Student: How does an antibody grip a surface where greasy side chains lie among charged groups and exposed backbone, which pay a price for losing their water? That is the problem posed by this site on HypC, a bacterial hydrogenase maturation factor.

The target sequence is: MCLAIPGRVLSTVGDDPLTRVARVDFGGIVKEINLAFTPEAEIGDYVLVHVGFAITVIDEAEAARVFEHLERIGEIEAELESGPAS

The starting antibody Fv is: VH: EVQLVQSGAEVKKPGASVKVSCKASGYTFTYYIIHWVRQAPGQGLEWIGGILFNGSFIIYRRKFQGRVTMTADTSTSTVYMELSSLRSEDTAVYYCARDDIYPFEYWGQGTLVTVSS VL: DVQVTQSPSSLSASVGDRVTITCRSSQSAEDSNGHNDLSWYLHKPGKAPQLLIYEASNRASGVPDRFSGSGSGTDFTLTISSLQPEDFATYYCMQDTIENTTFGQGTKVEIK

Predicted starting complex, target first:
Amino acid sequence: MCLAIPGRVLSTVGDDPLTRVARVDFGGIVKEINLAFTPEAEIGDYVLVHVGFAITVIDEAEAARVFEHLERIGEIEAELESGPAS
Amino acid sequence: EVQLVQSGAEVKKPGASVKVSCKASGYTFTYYIIHWVRQAPGQGLEWIGGILFNGSFIIYRRKFQGRVTMTADTSTSTVYMELSSLRSEDTAVYYCARDDIYPFEYWGQGTLVTVSS
Amino acid sequence: DVQVTQSPSSLSASVGDRVTITCRSSQSAEDSNGHNDLSWYLHKPGKAPQLLIYEASNRASGVPDRFSGSGSGTDFTLTISSLQPEDFATYYCMQDTIENTTFGQGTKVEIK
Repeated sequence: MCLAIPGRVLSTVGDDPLTRVARVDFGGIVKEINLAFTPEAEIGDYVLVHVGFAITVIDEAEAARVFEHLERIGEIEAELESGPAS
Repeated sequence: EVQLVQSGAEVKKPGASVKVSCKASGYTFTYYIIHWVRQAPGQGLEWIGGILFNGSFIIYRRKFQGRVTMTADTSTSTVYMELSSLRSEDTAVYYCARDDIYPFEYWGQGTLVTVSS
Repeated sequence: DVQVTQSPSSLSASVGDRVTITCRSSQSAEDSNGHNDLSWYLHKPGKAPQLLIYEASNRASGVPDRFSGSGSGTDFTLTISSLQPEDFATYYCMQDTIENTTFGQGTKVEIK
């Protein structure tokens, strides 16, 4: 997925803006995310990730809206699995 | 449904600038990047760069760095691409394309930019 | 810089033929989630490109079953199992990286 799931910043490592990384929680799965494009990201922030980089910081309310939208898409896909056509 | 509508064809002289718009319409709820891709006559698709819908993230292909500027106007759901110091090899059809959950699922109709003396 | 090379650059085929197009990248397409960020597009003159395959192997909505994608890492394949008249077009693979989204040079599929 390109722009899919917001993640919550748990910790950051490094002082160099070009190499600074975060440990980011994606619903229980923690991954290392490059912060080169979001130097303002802090512990507790939500970030949108694209191809291993955080590209924007979003607030908790926006993160919740994104999660709701993704859940609705998943429900639509499940409804399309109605069985084989004869 | 999401539609991307671009501004009309342009004819420019070498050394001028061109600014192409891309307006998103229809129901949109998710975050997305608008990319710009061009195709010169007889050539393949060439990525130029991308901008997050709210303007907070911008990336340009290195080849275009210094000549391209992308901006976003969230109040009108419109992004712009400006290419400066035009040369004849910049003659192309310029497309905007939306990247969100699915990569480049929605494309604009294309804008022909012709650079001639 | 990422380099993406398609093979062949062009081919001639008849309706009903099986067509295979390859895409090779200088950089692995695998992202931090384990997905290969490589997609395939169909492009006809006078029309905007159309998404066929995303994440190497998933068909986009409305794309016929005759289109399939496979591969991982740096080597990917688009297969058209039985070519139809509407499939004559130029096909592009695209690798999405944060710093350099890159199209292959294209593969033109012509009748006969």

Tutor: Every structure and outcome we discuss comes from computation, with nothing measured. Residues are numbered sequentially along each chain, without an antibody numbering scheme. Each mutant is built on the current lead, initially the starting design, and compared with it.

Student: What does light-chain I98M do?

Tutor: Predicted affinity is about unchanged. In CDR-L3, Ile98 rests against the target's Phe37, His50 and Phe53. Methionine trades Phe37 for Val51, apparently an even exchange of nonpolar contact. Isoleucine stays.

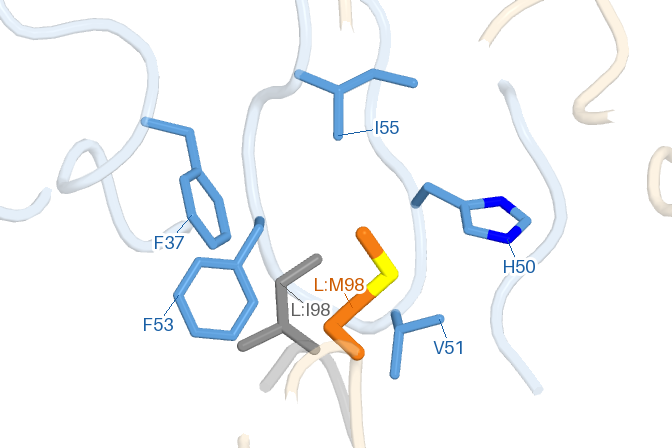
Light-chain I98M, with the old side chain gray, the new one orange, and target Phe37, His50, Val51 and Phe53 blue. Dashes in these pictures mark polar contacts in a single prediction; the text goes by what most predictions agree on, which may be fewer bonds.

Student: And heavy-chain Y31M?

Tutor: It ranks about the same, so tyrosine remains. This CDR-H1 residue lies against the target's Leu48, Ile58, Glu62 and Val66 and hydrogen-bonds to Glu62. Methionine keeps only Leu48 and Val66, which suggests that covering those hydrophobic residues is the main job here.

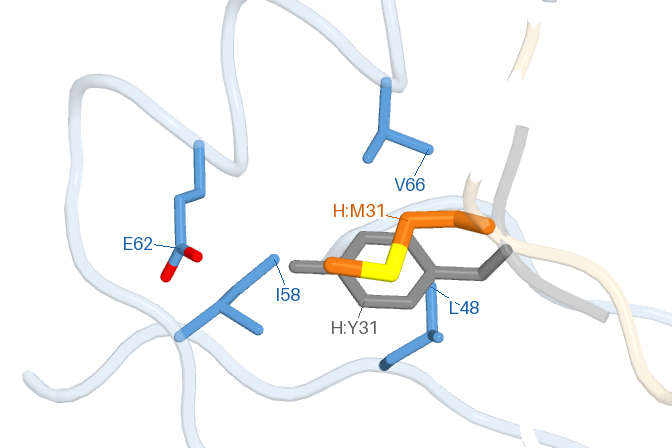
Heavy-chain Y31M beside target Leu48, Ile58, Glu62 and Val66.

Student: What about heavy-chain F57I?

Tutor: That mutant ranks lower. Phe57, in CDR-H2, sits against the target's Phe37 and Ile55. With isoleucine the complex cannot be modelled reliably, so I can only infer that a shorter, branched side chain fails to replace the ring.

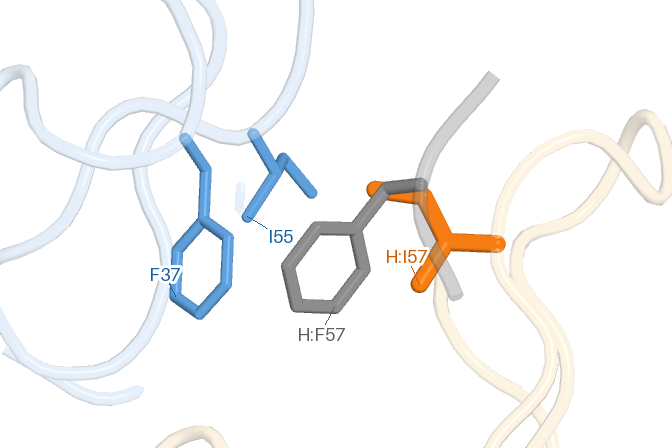
Heavy-chain F57I with target Phe37 and Ile55.

Student: How does light-chain N33D fare?

Tutor: The ranking hardly moves, and asparagine is kept. Asn33 in CDR-L1 touches the target's Lys31, and aspartate adds a salt bridge to it. The cost of desolvating the charges may cancel their attraction.

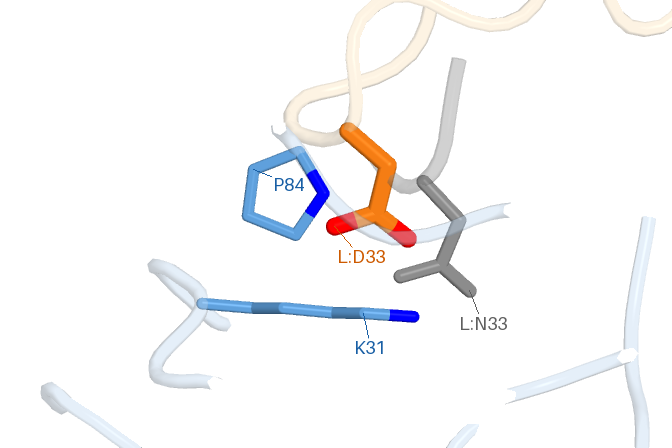
Light-chain N33D near target Lys31.

Student: Suppose heavy-chain F57V comes with light-chain E55L and T97S.

Tutor: Predicted affinity falls sharply, and no trustworthy pose emerges. Heavy-chain position 57 again loses its ring. Light-chain Glu55, in CDR-L2, hydrogen-bonds to the backbone of target Met1, which a leucine side chain cannot do, while light-chain Thr97 only grazes target Val51. Losing the ring and the bond plausibly hurts, but the blame cannot be divided.

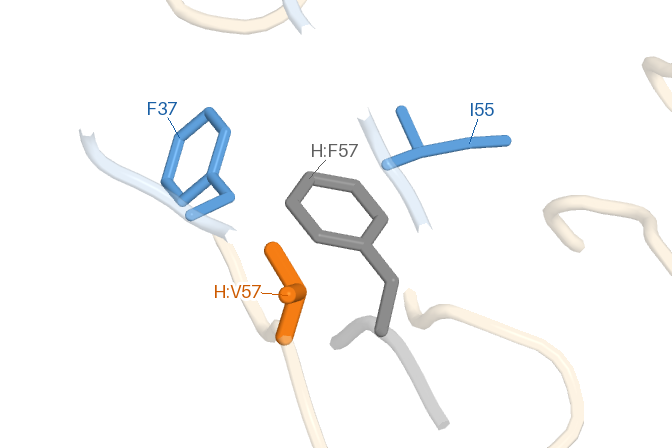
Heavy-chain F57V with target Phe37 and Ile55.

Student: What happens with heavy-chain I33W?

Tutor: It is computed to be unfavorable. Ile33 in CDR-H1 nestles among the target's Leu3, His50 and Ile55. Tryptophan may be too bulky for that space, though the mutant's pose is too uncertain to show it.

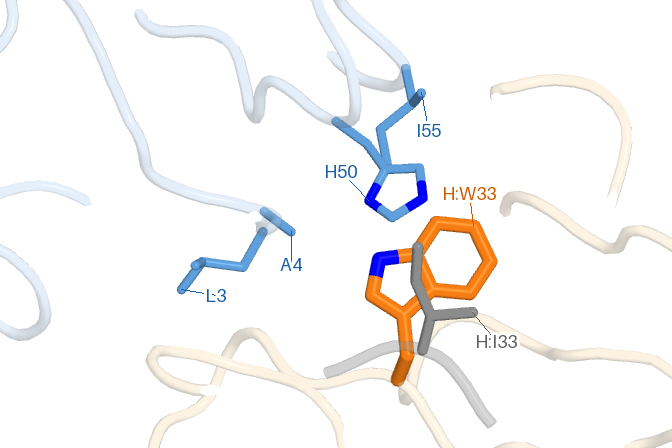
Heavy-chain I33W among target Leu3, His50 and Ile55.

Student: And light-chain D96I?

Tutor: It ranks level with the current lead and is set aside. Either side chain at this CDR-L3 position contacts target Val51. The pose shifts and heavy-chain Thr30 meets target Ala4, but the extra hydrophobicity brings no evident benefit.

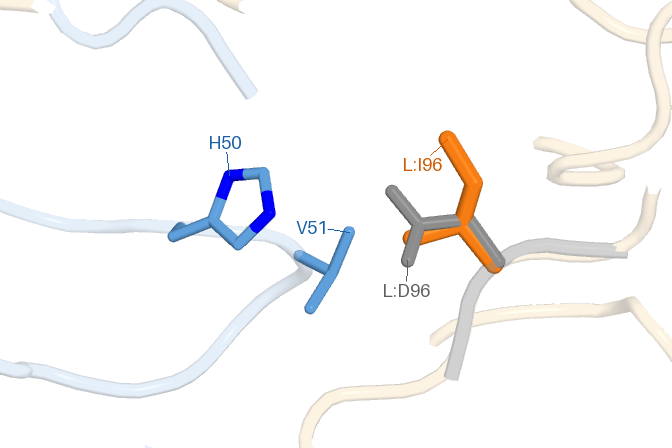
Light-chain D96I near target His50 and Val51, with the old binder overlaid on the new pose.

Student: What does light-chain D37Y do?

Tutor: Predicted affinity rises, and this mutant becomes the current lead. Asp37 in CDR-L1 scarcely reaches target Val51, whereas tyrosine lies against it and hydrogen-bonds to the backbone of target Gly52. A ring with a polar tip seems suited to a greasy patch beside exposed backbone. The pose also shifts, with light-chain Ser32 and His35 gaining hydrogen bonds to target Glu32 and Lys31, respectively.

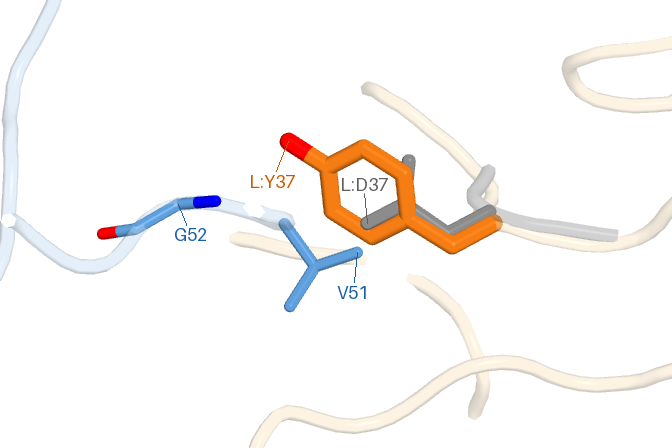
Light-chain D37Y near target Val51 and Gly52, with the old binder overlaid on the new pose.

Student: How about light-chain N33T?

Tutor: It ranks lower. In the current lead, Asn33 touches the target's Lys31 and Glu32 and hydrogen-bonds to the Glu32 backbone. Threonine retains only the Lys31 contact, and the hydrogen bonds from light-chain Ser32, His35 and Tyr37 disappear too. Asparagine's shape, which aspartate shares, may help seat the whole loop.

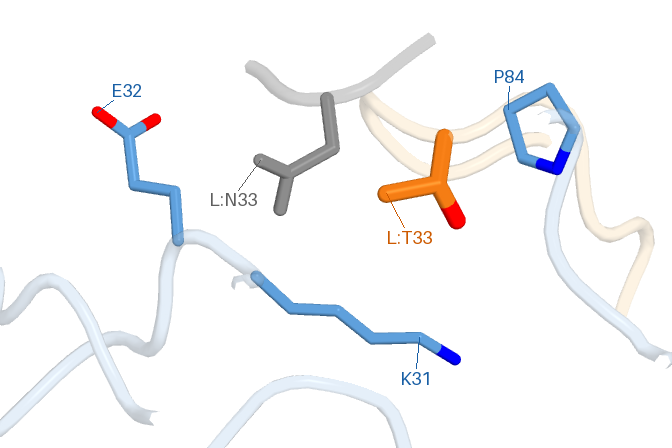
Light-chain N33T beside target Lys31 and Glu32.

Student: And light-chain D96E?

Tutor: This mutation is computed to be favorable and joins the current lead. Glutamate keeps the contact with target Val51 and also reaches His50, forming a hydrogen bond. The extra methylene probably brings the carboxylate within range.

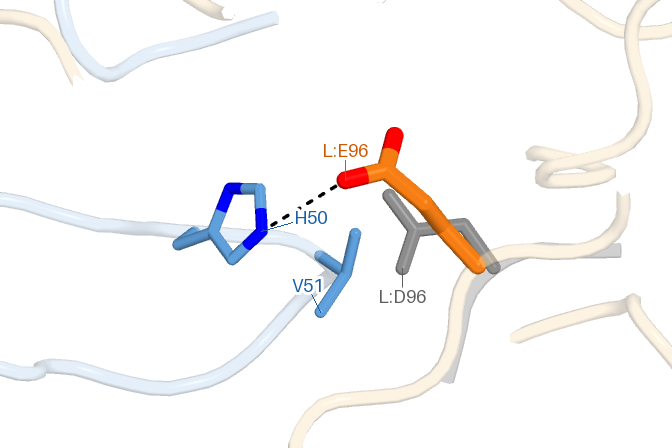
Light-chain D96E with target His50 and Val51.

Student: What if heavy-chain F29S and D99E are combined with light-chain N100E?

Tutor: Predicted affinity holds steady, and none is carried forward. Heavy-chain Phe29 in CDR-H1 leans on target His69, while serine merely brushes Ala4. Heavy-chain residue 99 skims target Leu3 and His50 either way, and light-chain residue 100 has no lasting contact. Elsewhere, heavy-chain Asp100 regains a backbone hydrogen bond with target Leu3, and light-chain Glu99 leaves target Phe37, so gains and losses may offset.

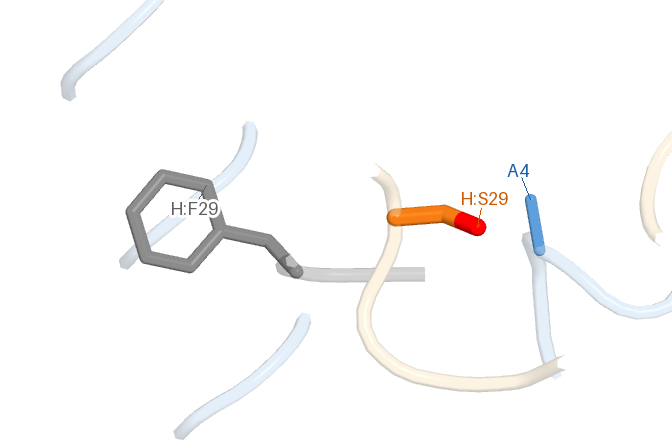
Heavy-chain F29S near target Ala4, with the old binder overlaid on the new pose.

Student: What about light-chain E96L?

Tutor: Predicted affinity falls. Leucine still touches the target's His50 and Val51 and adds Met1, but cannot hydrogen-bond to His50. Together with the aspartate and isoleucine results, this suggests that the position rewards reach combined with a polar end.

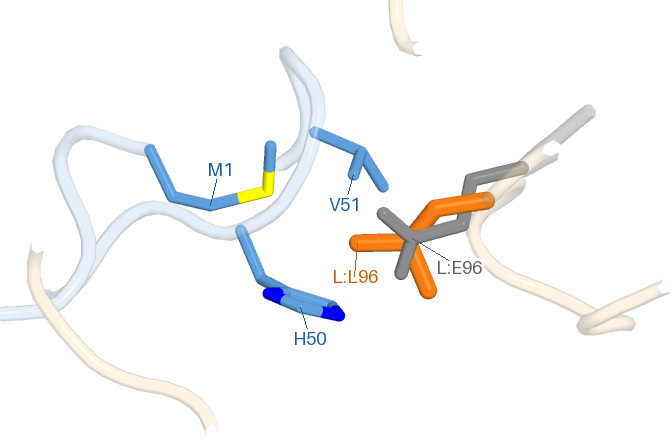
Light-chain E96L with target Met1, His50 and Val51.

Student: How do heavy-chain D99E and I101F fare with light-chain H35D?

Tutor: The mutant ranks higher, and all three enter the current lead. In CDR-H3, Ile101 touches target Ala4, while phenylalanine spans Cys2, Ala4 and Leu70. Light-chain Asp35 replaces histidine's hydrogen bond to target Lys31 with a salt bridge. Heavy-chain Glu99 still only skims target Leu3 and His50. Again heavy-chain Asp100 gains its backbone bond and light-chain Glu99 loses target Phe37. The broader hydrophobic cover and the charge pair are plausible causes, but neither is tested alone.

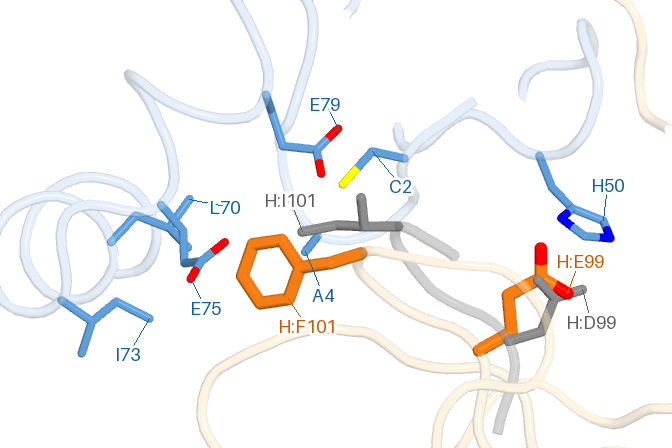
Heavy-chain I101F and D99E with target residues including Cys2, Ala4, His50 and Leu70.

Student: What does light-chain D31A do?

Tutor: It is computed to be unfavorable. Asp31 in CDR-L1 only brushes target Gly52, and alanine has no stable contact, so direct interactions explain little. The effect may be indirect: heavy-chain Phe101 loses target Cys2 and light-chain Asn33 loses target Lys31, although light-chain Glu96 recovers contact with target His50.

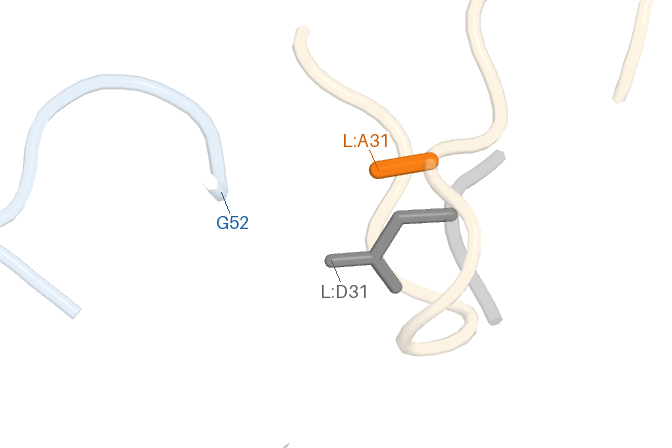
Light-chain D31A near target Gly52.

Student: And heavy-chain I33Y and Y102K with light-chain Y37L?

Tutor: That combination ranks lower. Light-chain Leu37 keeps target Val51 but gives up tyrosine's contact with Met1 and its bond to the Gly52 backbone. Heavy-chain Tyr33 adds target Ile55 to Leu3 and His50, and heavy-chain residue 102 has no persistent contact in either form. Elsewhere in the heavy chain, Ile59 meets target Phe37, Glu99 hydrogen-bonds to target His50, and Thr30 leaves target Ala4. Losing light-chain Tyr37 may outweigh the gains, though the mutations cannot be judged separately.

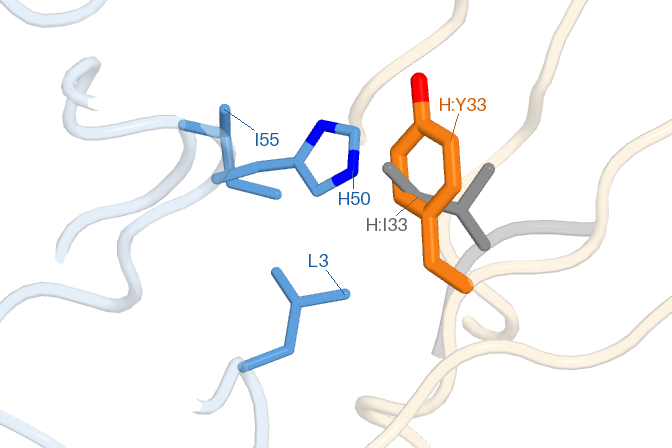
Heavy-chain I33Y among target Leu3, His50 and Ile55.

Student: What does heavy-chain F29S do by itself?

Tutor: Predicted affinity is essentially the same, so phenylalanine stays. Its packing against target His69 gives way to glancing contacts with Ala4, His69 and Ile73. In the heavy chain, the Thr28 backbone gains a hydrogen bond to target His69 and Ile59 meets target Phe37, while Thr30 loses target Ala4 and Tyr31 stops packing against target Ile58 and Glu62. The interface seems able to rearrange at little cost.

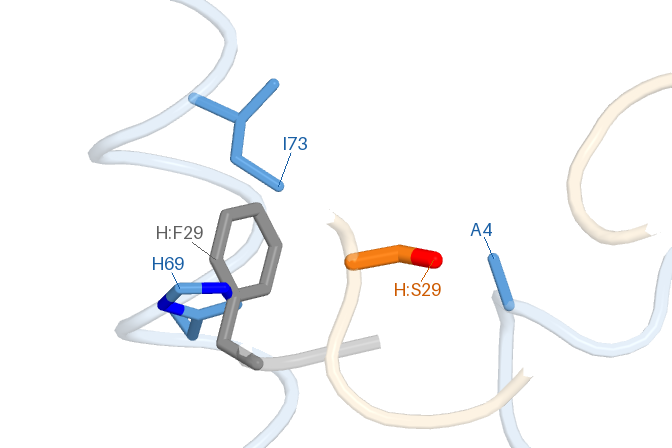
Heavy-chain F29S near target Ala4, His69 and Ile73, with the old binder overlaid on the new pose.

Student: Which design ranks highest overall?

Tutor: The one carrying heavy-chain D99E and I101F with light-chain H35D, D37Y and D96E. It ranks far higher than the start, and its interface is predicted with confidence.

Its sequence is: VH: EVQLVQSGAEVKKPGASVKVSCKASGYTFTYYIIHWVRQAPGQGLEWIGGILFNGSFIIYRRKFQGRVTMTADTSTSTVYMELSSLRSEDTAVYYCAREDFYPFEYWGQGTLVTVSS VL: DVQVTQSPSSLSASVGDRVTITCRSSQSAEDSNGDNYLSWYLHKPGKAPQLLIYEASNRASGVPDRFSGSGSGTDFTLTISSLQPEDFATYYCMQETIENTTFGQGTKVEIK

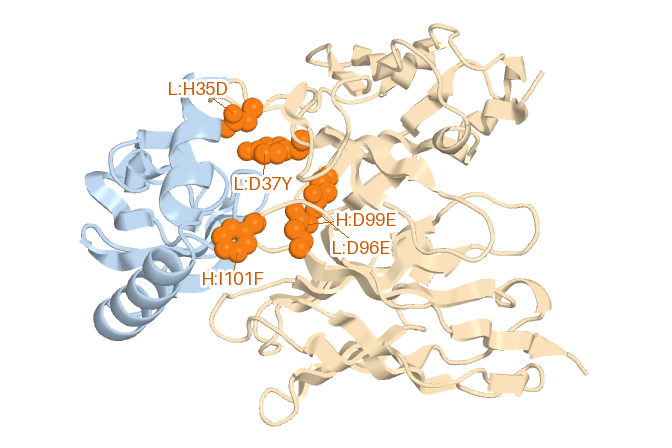
The final complex, with the target pale blue, the binder pale orange, and side chains that differ from the start as orange spheres.

Student: So what does this target want from a binder?

Tutor: The predictions favor aromatic rings over its hydrophobic patches: heavy-chain Phe57 on target Phe37 and Ile55, and light-chain Tyr37 on target Met1 and Val51, with a hydrogen bond to the Gly52 backbone. Heavy-chain Phe101 over target Cys2, Ala4 and Leu70 fits that pattern, though its evidence comes from a combined mutant.

Among polar residues, they favor light-chain Asn33 against the backbone of target Glu32, light-chain Asp31 nearby, and possibly light-chain Asp35 opposite target Lys31. Glutamate is preferred at light-chain 96, although its bond to target His50 does not persist in the final model. Methionine is tolerated at heavy-chain 31 and light-chain 98, as is serine at heavy-chain 29.

They disfavor smaller branched residues at heavy-chain 57, tryptophan at heavy-chain 33, and, in the light chain, alanine at 31, threonine at 33 and leucine at 96. An added salt bridge or greasy contact does not always raise predicted affinity; the side chain's shape and reach appear to matter as much as its chemistry.